Mutations in an antibody Fv modelled against a carp V-set domain

The target is an immunoglobulin V-set domain-containing protein from Cyprinus carpio carpio.

Target sequence: MEGESVTLNTDVTEIHKHDDILWKYGAEKSLIAKINQETGNSSTYDVPDGRFRDRLKLDDQTGSLTITNITTQHAGLYEVKIAAAKLSSKTFILSVFQRGQCLE

Starting Fv, with heavy (HC) and light (LC) chains each numbered sequentially: VH: DVQLQESGPGLVKPSQSLSLTCSVTGYSSTSGDRVSWIRQFPGNKLEWMGYIDLGGNTNFNPSLKSRFSITRDTSKNQFFLKLNSVTTEDTATYYCTRDDEDTDVDAFWGQGTSVTVSS VL: DIQLTQTTSSLSASLGDRVTISCRASQDVGGMLNWYQQKPDGTVKLLIYYARYSGSGVPSRFTASGSGRDYSLAISNLEQEDIATYFCQQTWGTLLTFGGGTKLEIK

A model of the two together, with the target as the first chain:
């Protein structure tokens, strides 16, 4: 629902030292969030039109991504890459509907 | 295993269109959805041209996007490059590649096909 | 566009040596950097992906390291079949780019 928060879960129970988590958005696979391999710090990034500014939160224990105050602009394909002992990924399709949206 | 083979004409005249086929055989449980085209110029420089995935989504090198397209025939597992309005600067060896779904990496490469653009 | 610079374009070494090939990105690429081997006949093989994982069937004497902007590929105990050109590739951006290549010769 528009205006709410959504969490995309990695299903990882624990991120170990030196693991990386990378979140990509859209067909262009733009990087929007990561956990830094060297420091373990998390970072979030915007795309050129600013739609993610101040809306992304990354869980430093699981790498799960929370998008706050969602709008229809946040709909689309999200992918997480998990660089641990091996590289793995998971994909999400986010659909966002406006309040009171007409069905036609 | 996944295997790729490029085919098409080796000689194209300037201002014409270049058409190449990538035939993909075999499979892997981790084989990804994307087929890419990469070319290597004389002098070894590699240039990524773009990809198409099974959903039909594309991502193209901006320097080529108005001239370049990829299409596919999923029933034959074939992928087609078209590059319009070629010049001698398009002379290169053209490779098609297939990604590994988990790594998003060009893990499987064809042998490459040489294309010369000449009058 | 993200440029990848392999400052050494050509390098000569002896059998059994260890060599290191460098790749520097014009910006931080977050470990999203791959290494490929191109044999003289044009055959290309993935060696390393995500700056640290070995591709399928790649001998353990190929190792890689790096982070941020600076990456390297190390080849130990050089063998004759290692005669090839080595390319780095970044996948951080939506436009994928390659380094200029480093040609390895065995003397």
């Amino acid at each position: 629902m528009e205006g709410e928060s959504v969490t995309l879960n990695t299903d990882v129970t624990e991120i170990h030292k030196h693991d990386d988590i990378l979140w990509k958005y859209g067909a262009e696979k733009s990087l929007i969030a990561k956990i830094n391999q060297e420091t373990g710090n998390s970072s979030t990034y915007d795309v050129p039109d600013g739609r993610f500014r101040d809306r992304l939160k990354l869980d430093d224990q699981t790498g799960s991504l929370t998008i706050t105050n969602i709008t229809t602009q946040h709909a689309g394909l999200y992918e997480v890459k998990i660089a641990a002992a091996k590289l793995s990924s998971k994909t999400f399709i986010l659909s966002v509907f406006q309040r009171g949206q007409c069905l036609e | 295993d996944v295997q790729l083979q490029e085919s098409g004409p080796g000689l194209v005249k300037p201002s014409q269109s270049l058409s190449l086929t990538c035939s993909v055989t075999g499979y892997s449980s981790t084989s990804g959805d994307r087929v890419s085209w990469i070319r290597q110029f004389p002098g070894n420089k590699l240039e990524w041209m773009g990809y198409i995935d099974l959903g039909g989504n594309t991502n193209f090198n901006p320097s080529l996007k108005s001239r370049f397209s990829i299409t596919r025939d999923t029933s034959k597992n074939q992928f087609f490059l078209k590059l319009n309005s070629v010049t001698t600067e398009d002379t290169a060896t053209y490779y098609c590649t297939r990604d590994d779904e988990d790594t998003d990496v060009d893990a499987f490469w064809g042998q490459g096909t040489s294309v010369t653009v000449s009058s | 566009d993200i440029q990848l610079t392999q400052t050494t374009s050509s390098l000569s070494a002896s059998l059994g040596d260890r060599v290191t090939i460098s790749c520097r990105a014009s910006q931080d690429v977050g470990g999203m950097l791959n290494w490929y081997q191109q044999k003289p006949d044009g055959t290309v093989k993935l060696l390393i992906y995500y700056a640290r994982y070995s591709g399928s069937g790649v001998p353990s004497r190929f190792t890689a390291s790096g982070s941020g902007r600076d990456y390297s590929l190390a080849i130990s105990n050089l063998e004759q079949e290692d005669i090839a050109t080595y390319f780095c590739q970044q996948t951080w951006g939506t436009l994928l780019t390659f380094g200029g290549g480093t040609k390895l010769e065995i003397k």

All structures and binding effects here are computed, not measured, and may be mistaken.

The first step applies HC E101H + LC Y53R to the starting template. HC Glu101 (CDR-H3) grazes target Ser89, while LC Tyr53 (CDR-L2) lies along target residues Ala83 to Leu87 and hydrogen-bonds to the Ala84 backbone. Predicted affinity rises sharply, and both mutations enter the template. HC His101 hydrogen-bonds to target Ser89 and, through its backbone, to Lys81. LC Arg53 forms a salt bridge with target Asp20 and hydrogen-bonds to the His18 and Ala83 backbones. Arginine plausibly suits this patch of carboxylate and carbonyl oxygens, but either mutation could account for the gain.

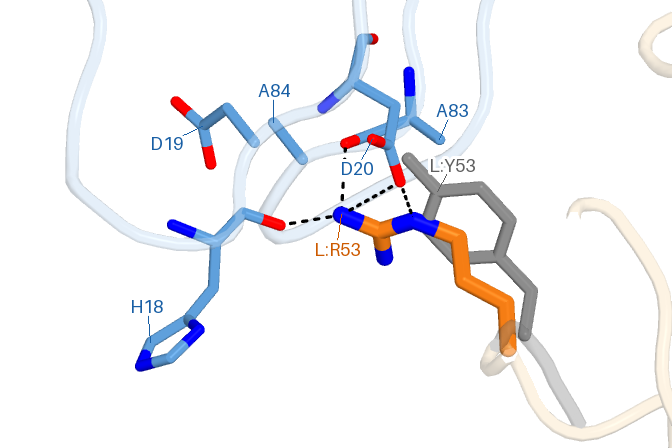
LC Y53R near target His18, Asp20 and Ala83, with the old side chain gray, the new one orange and target residues blue. The close-ups each come from a single predicted structure, whose polar contacts are dashed; some don't hold up in repeat predictions, and the text doesn't count them.

Next, HC D33Q replaces a CDR-H1 aspartate that is salt-bridged to target Lys29. The mutation is predicted to be strongly deleterious and is dropped. The variant cannot be placed reliably on the target, perhaps because neutral glutamine no longer offsets the lysine's charge.

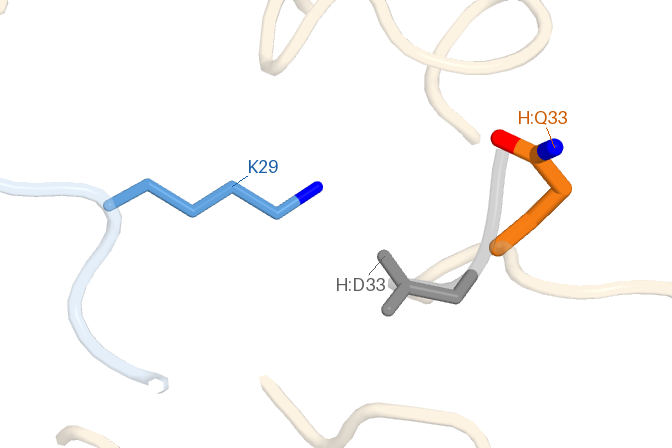
HC D33Q beside target Lys29, overlaid on the template's pose.

In HC D99E + LC Y49M, the original CDR-H3 aspartate also pairs with target Lys29, and the framework tyrosine rests against target Leu87. The modelled interface deteriorates, so the template stands. Both replacements keep those contacts, but HC Arg34 and LC Arg52 lose hydrogen bonds to the target backbone at Glu28 and His18, respectively. Either mutation might be shifting the fit.

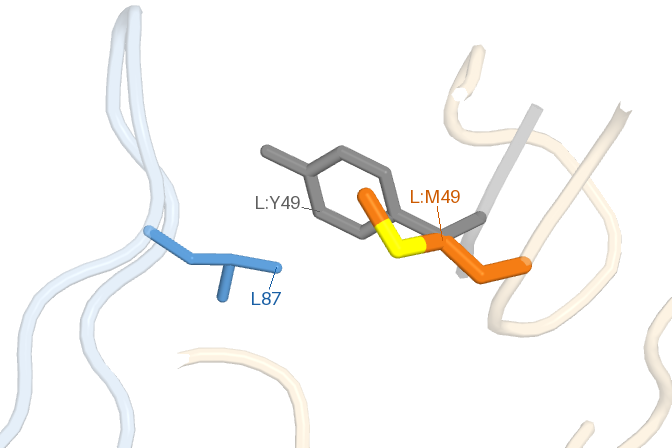
LC Y49M beside target Leu87.

HC D33Y + LC R53I alters the Lys29 partner in CDR-H1 and the arginine that engages target His18, Asp20 and Ala83. This pair is predicted to weaken binding severely and is discarded. No dependable complex emerges. Each mutation removes a salt bridge, a likely cost, although their shares cannot be separated.

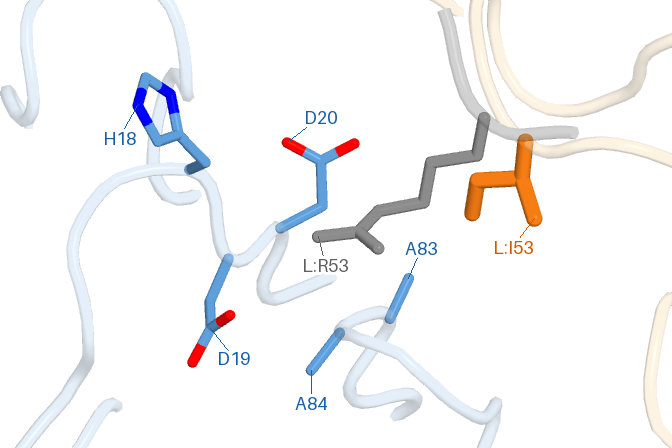
LC R53I near target His18, Asp20 and Ala83.

LC G30A adds a methyl group in CDR-L1, where the glycine backbone hydrogen-bonds to target Lys34. The modelled interaction gets stronger, and the mutation joins the template. Alanine keeps the hydrogen bond and reaches target Tyr45, so a little extra nonpolar contact with the ring probably explains the gain.

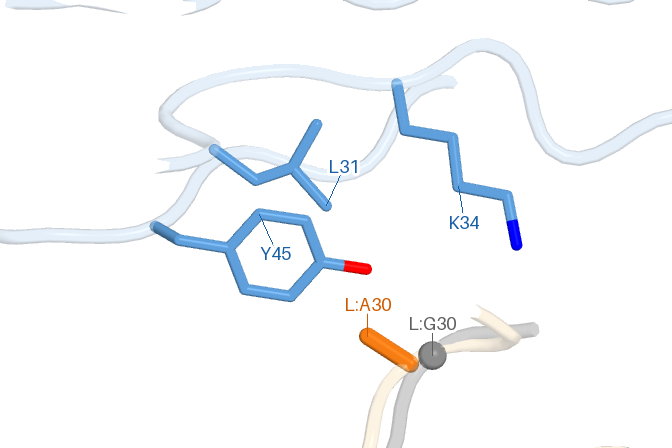
LC G30A with target Leu31, Lys34 and Tyr45.

The following step is LC Y49I + LC T94Y. Here LC Tyr49 only brushes target Leu87, and LC Thr94 (CDR-L3) sits against target Glu28. Predicted affinity falls, and neither mutation is kept. The isoleucine remains marginal, the new tyrosine finds no lasting partner, and HC Thr103 loses touch with Leu87. A bulky ring may fit poorly beside Glu28, but that mutation is not tested alone.

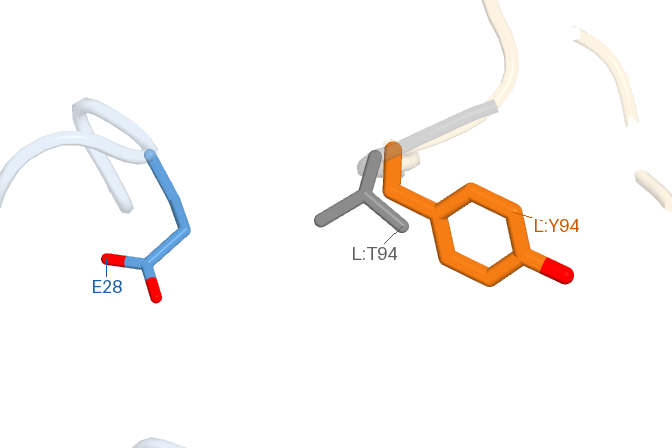
LC T94Y near target Glu28.

HC R34G + HC Y51T shrinks two side chains facing one target loop. HC Arg34 (CDR-H1) hydrogen-bonds to the Ala27 and Glu28 backbones and lies against Lys29, while HC Tyr51 (CDR-H2) skims Ala27 and Glu28. The combination is predicted to be deleterious and is set aside. Neither replacement holds on to the target, which suggests that the loop is left undersupported.

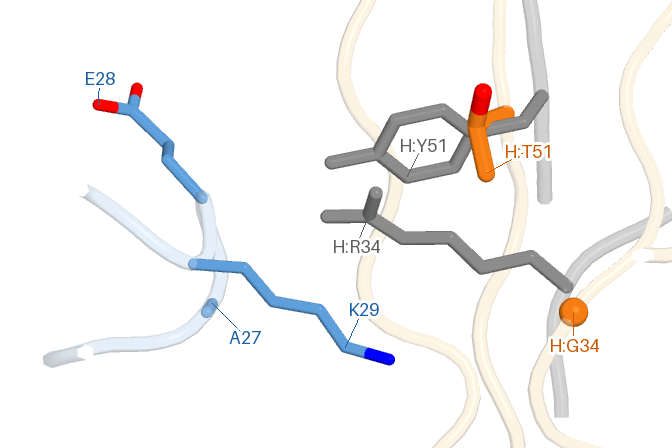
HC R34G + HC Y51T facing target Ala27, Glu28 and Lys29.

With HC H101D + LC Y50L, the residues replaced are the histidine bonded to target Lys81 and Ser89 and a CDR-L2 tyrosine contacting target Leu22. The modelled interaction gets much weaker, leaving the template unchanged. The binding geometry becomes uncertain. Returning an acid to the already acidic CDR-H3 may hurt, as may losing the tyrosine ring.

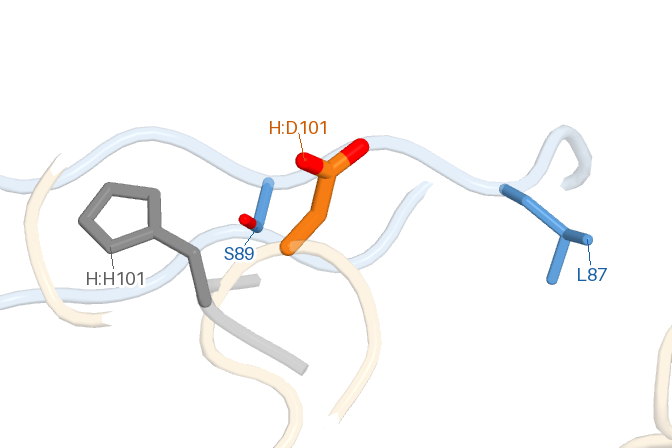
HC H101D near target Leu87 and Ser89.

LC M32L exchanges a CDR-L1 methionine that touches target Leu22 and Leu31. The mutation is predicted to be neutral, and methionine stays. Leucine retains only the Leu31 contact, so a similar hydrophobic side chain apparently serves about as well.

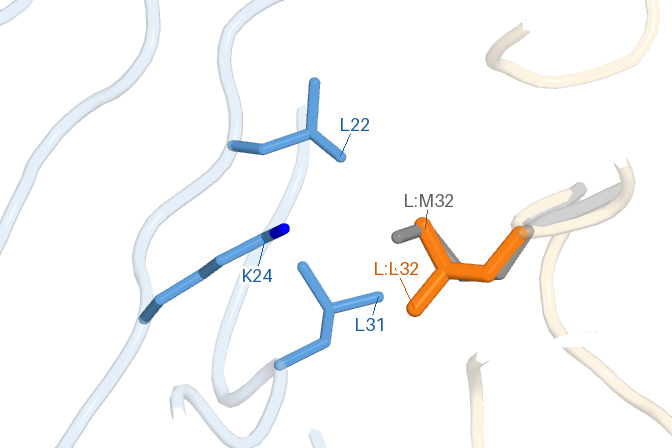
LC M32L among target Leu22, Lys24 and Leu31.

HC D99M revisits the CDR-H3 aspartate paired with target Lys29. Predicted affinity falls steeply, and the mutation is rejected. Methionine makes no persistent target contact, and hydrogen bonds from HC Arg34 to the target Glu28 backbone and from HC Asp102 to target Ser89 disappear. The aspartate may help organize the surrounding loops as well as supply charge.

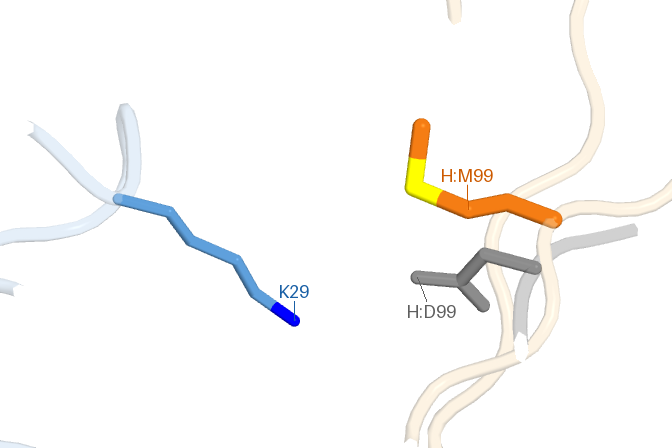
HC D99M near target Lys29.

HC D106M changes a CDR-H3 aspartate that makes no regular contact with the target. It is predicted to strengthen binding and is carried forward. Methionine also stays off the target. LC Tyr50 gains contact with target Asp20, while the HC Asp99 salt bridge to Lys29, the LC Ala30 hydrogen bond to Lys34 and the LC Thr94 contact with Glu28 are lost. These changes do not explain the gain, and they suggest that the Asp99 salt bridge itself is dispensable.

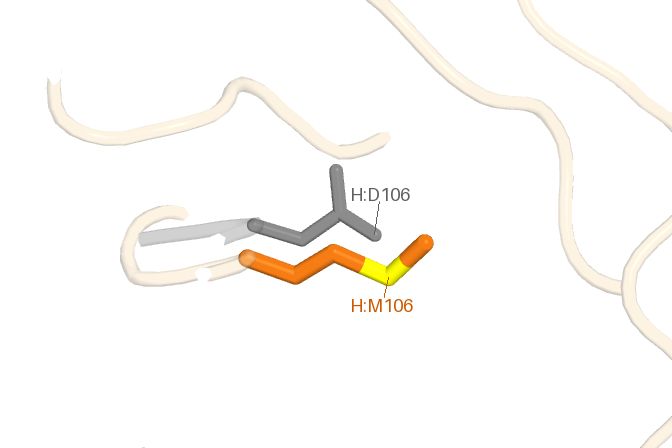
HC D106M, with no target residue near enough to draw.

HC Y51T is then applied alone, removing the ring that lightly touches target Ala27 and Glu28. The modelled interface deteriorates greatly, so tyrosine remains. Threonine falls short of the target, and HC Gly32 and Arg34 lose their hydrogen bonds to its Ala27–Lys29 loop. The ring may brace these neighbors, though the contacts do not explain why the earlier pairing with HC R34G, on a different template, costs less.

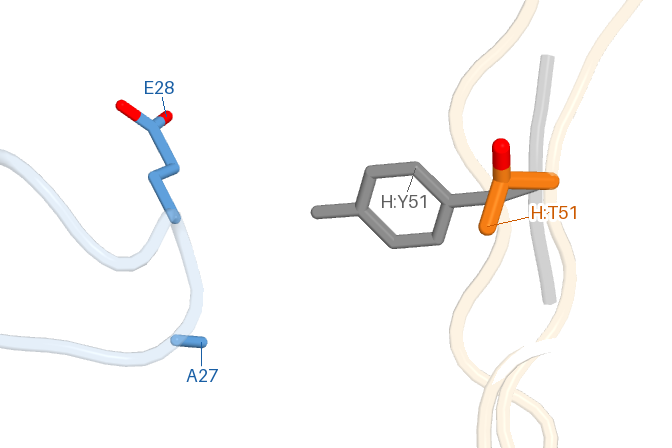
HC Y51T near target Ala27 and Glu28.

HC D102N + HC T103S makes conservative changes in CDR-H3. HC Asp102 lies against target Leu87 and Ser88 and hydrogen-bonds to Ser89, including its backbone, and HC Thr103 contacts Leu87. A large fall in predicted affinity follows, and the pair is not adopted. No trustworthy pose is obtained. Asparagine is a weaker hydrogen-bond acceptor and serine lacks threonine's methyl group, so either could loosen the hold on this strand.

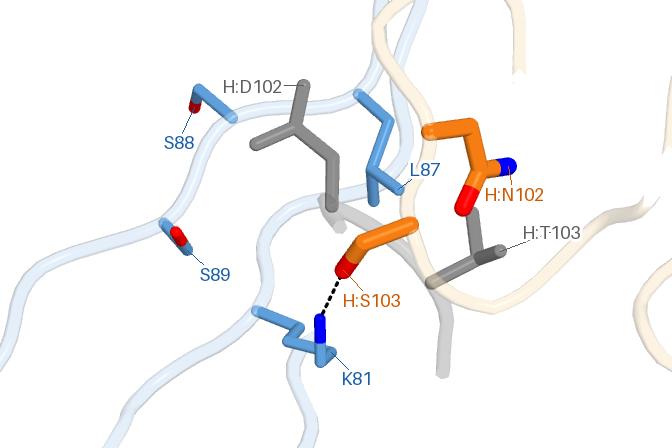
HC D102N + HC T103S with target Lys81, Leu87, Ser88 and Ser89.

HC R34D reverses the charge of the arginine that bonds to the target Ala27 and Glu28 backbones beside the like-charged Lys29. The mutation is predicted to weaken binding and is not retained. Aspartate does form a salt bridge with Lys29, but it cannot donate the backbone hydrogen bonds, and HC Gly32 loses its own bond to Lys29. Those bonds seem to outweigh charge matching here.

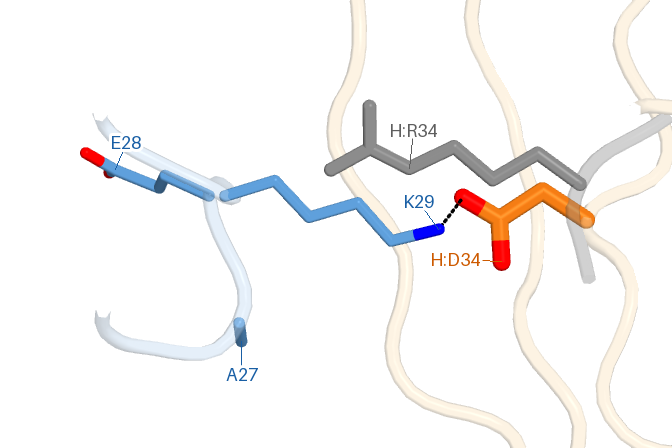
HC R34D with target Ala27, Glu28 and Lys29.

HC D100Q replaces another CDR-H3 aspartate without a consistent target partner. The modelled interaction gets far weaker, and the template is kept. The variant has no reliable placement. Direct contacts offer no explanation, although the aspartate might maintain the loop's shape.

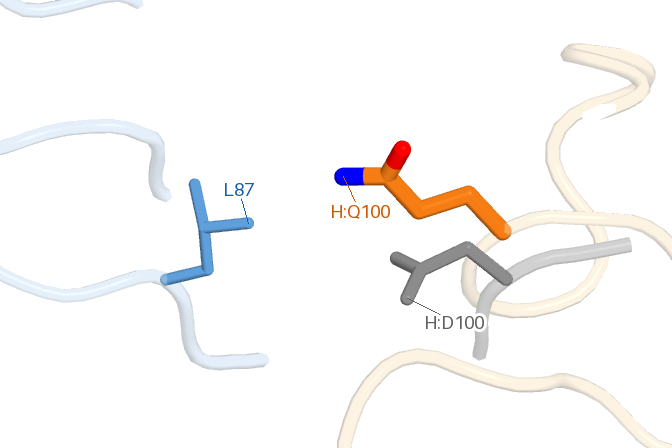
HC D100Q near target Leu87, overlaid on the template's pose.

The best design overall carries HC E101H + HC D106M + LC G30A + LC Y53R. Its predicted affinity is far above that of the starting Fv, with moderate confidence in the modelled interface.

Final sequence: VH: DVQLQESGPGLVKPSQSLSLTCSVTGYSSTSGDRVSWIRQFPGNKLEWMGYIDLGGNTNFNPSLKSRFSITRDTSKNQFFLKLNSVTTEDTATYYCTRDDHDTDVMAFWGQGTSVTVSS VL: DIQLTQTTSSLSASLGDRVTISCRASQDVAGMLNWYQQKPDGTVKLLIYYARRSGSGVPSRFTASGSGRDYSLAISNLEQEDIATYFCQQTWGTLLTFGGGTKLEIK

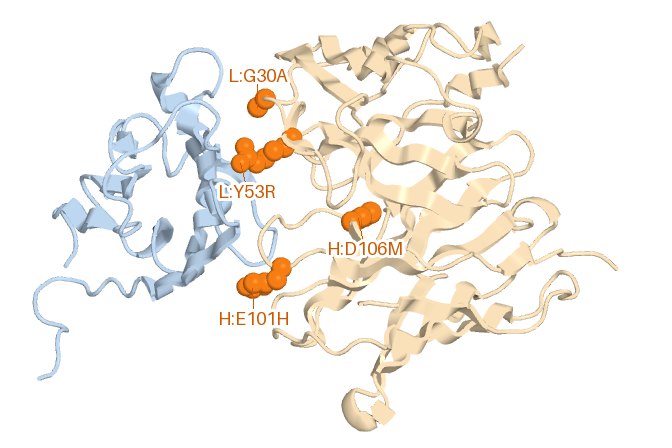
The final complex, with the target pale blue, the binder pale orange and the mutated side chains as orange spheres.

Against this target, the predictions favor an acidic CDR-H3, with HC Asp104 pairing with target Lys24, Lys29 and Lys81, and HC His101, Asp102 and Thr103 holding the Leu87–Ser89 strand. Methionine is nevertheless preferred at HC 106, off the interface. The target's Ala27–Lys29 loop suits a long hydrogen-bond donor, HC Arg34, with the HC Tyr51 ring nearby. Target Asp20 and the adjacent backbone suit the positive charges of LC Arg52 and Arg53. Target Leu22, Leu31 and Tyr45 take nonpolar or aromatic partners: LC Ala30, methionine or leucine at LC 32, LC Tyr50 and LC Trp92. The predictions argue against neutral replacements for HC Asp33, Asp99 or Asp100, against shortening HC Tyr51, and against trading the backbone hydrogen bonds of HC Arg34 for a salt bridge.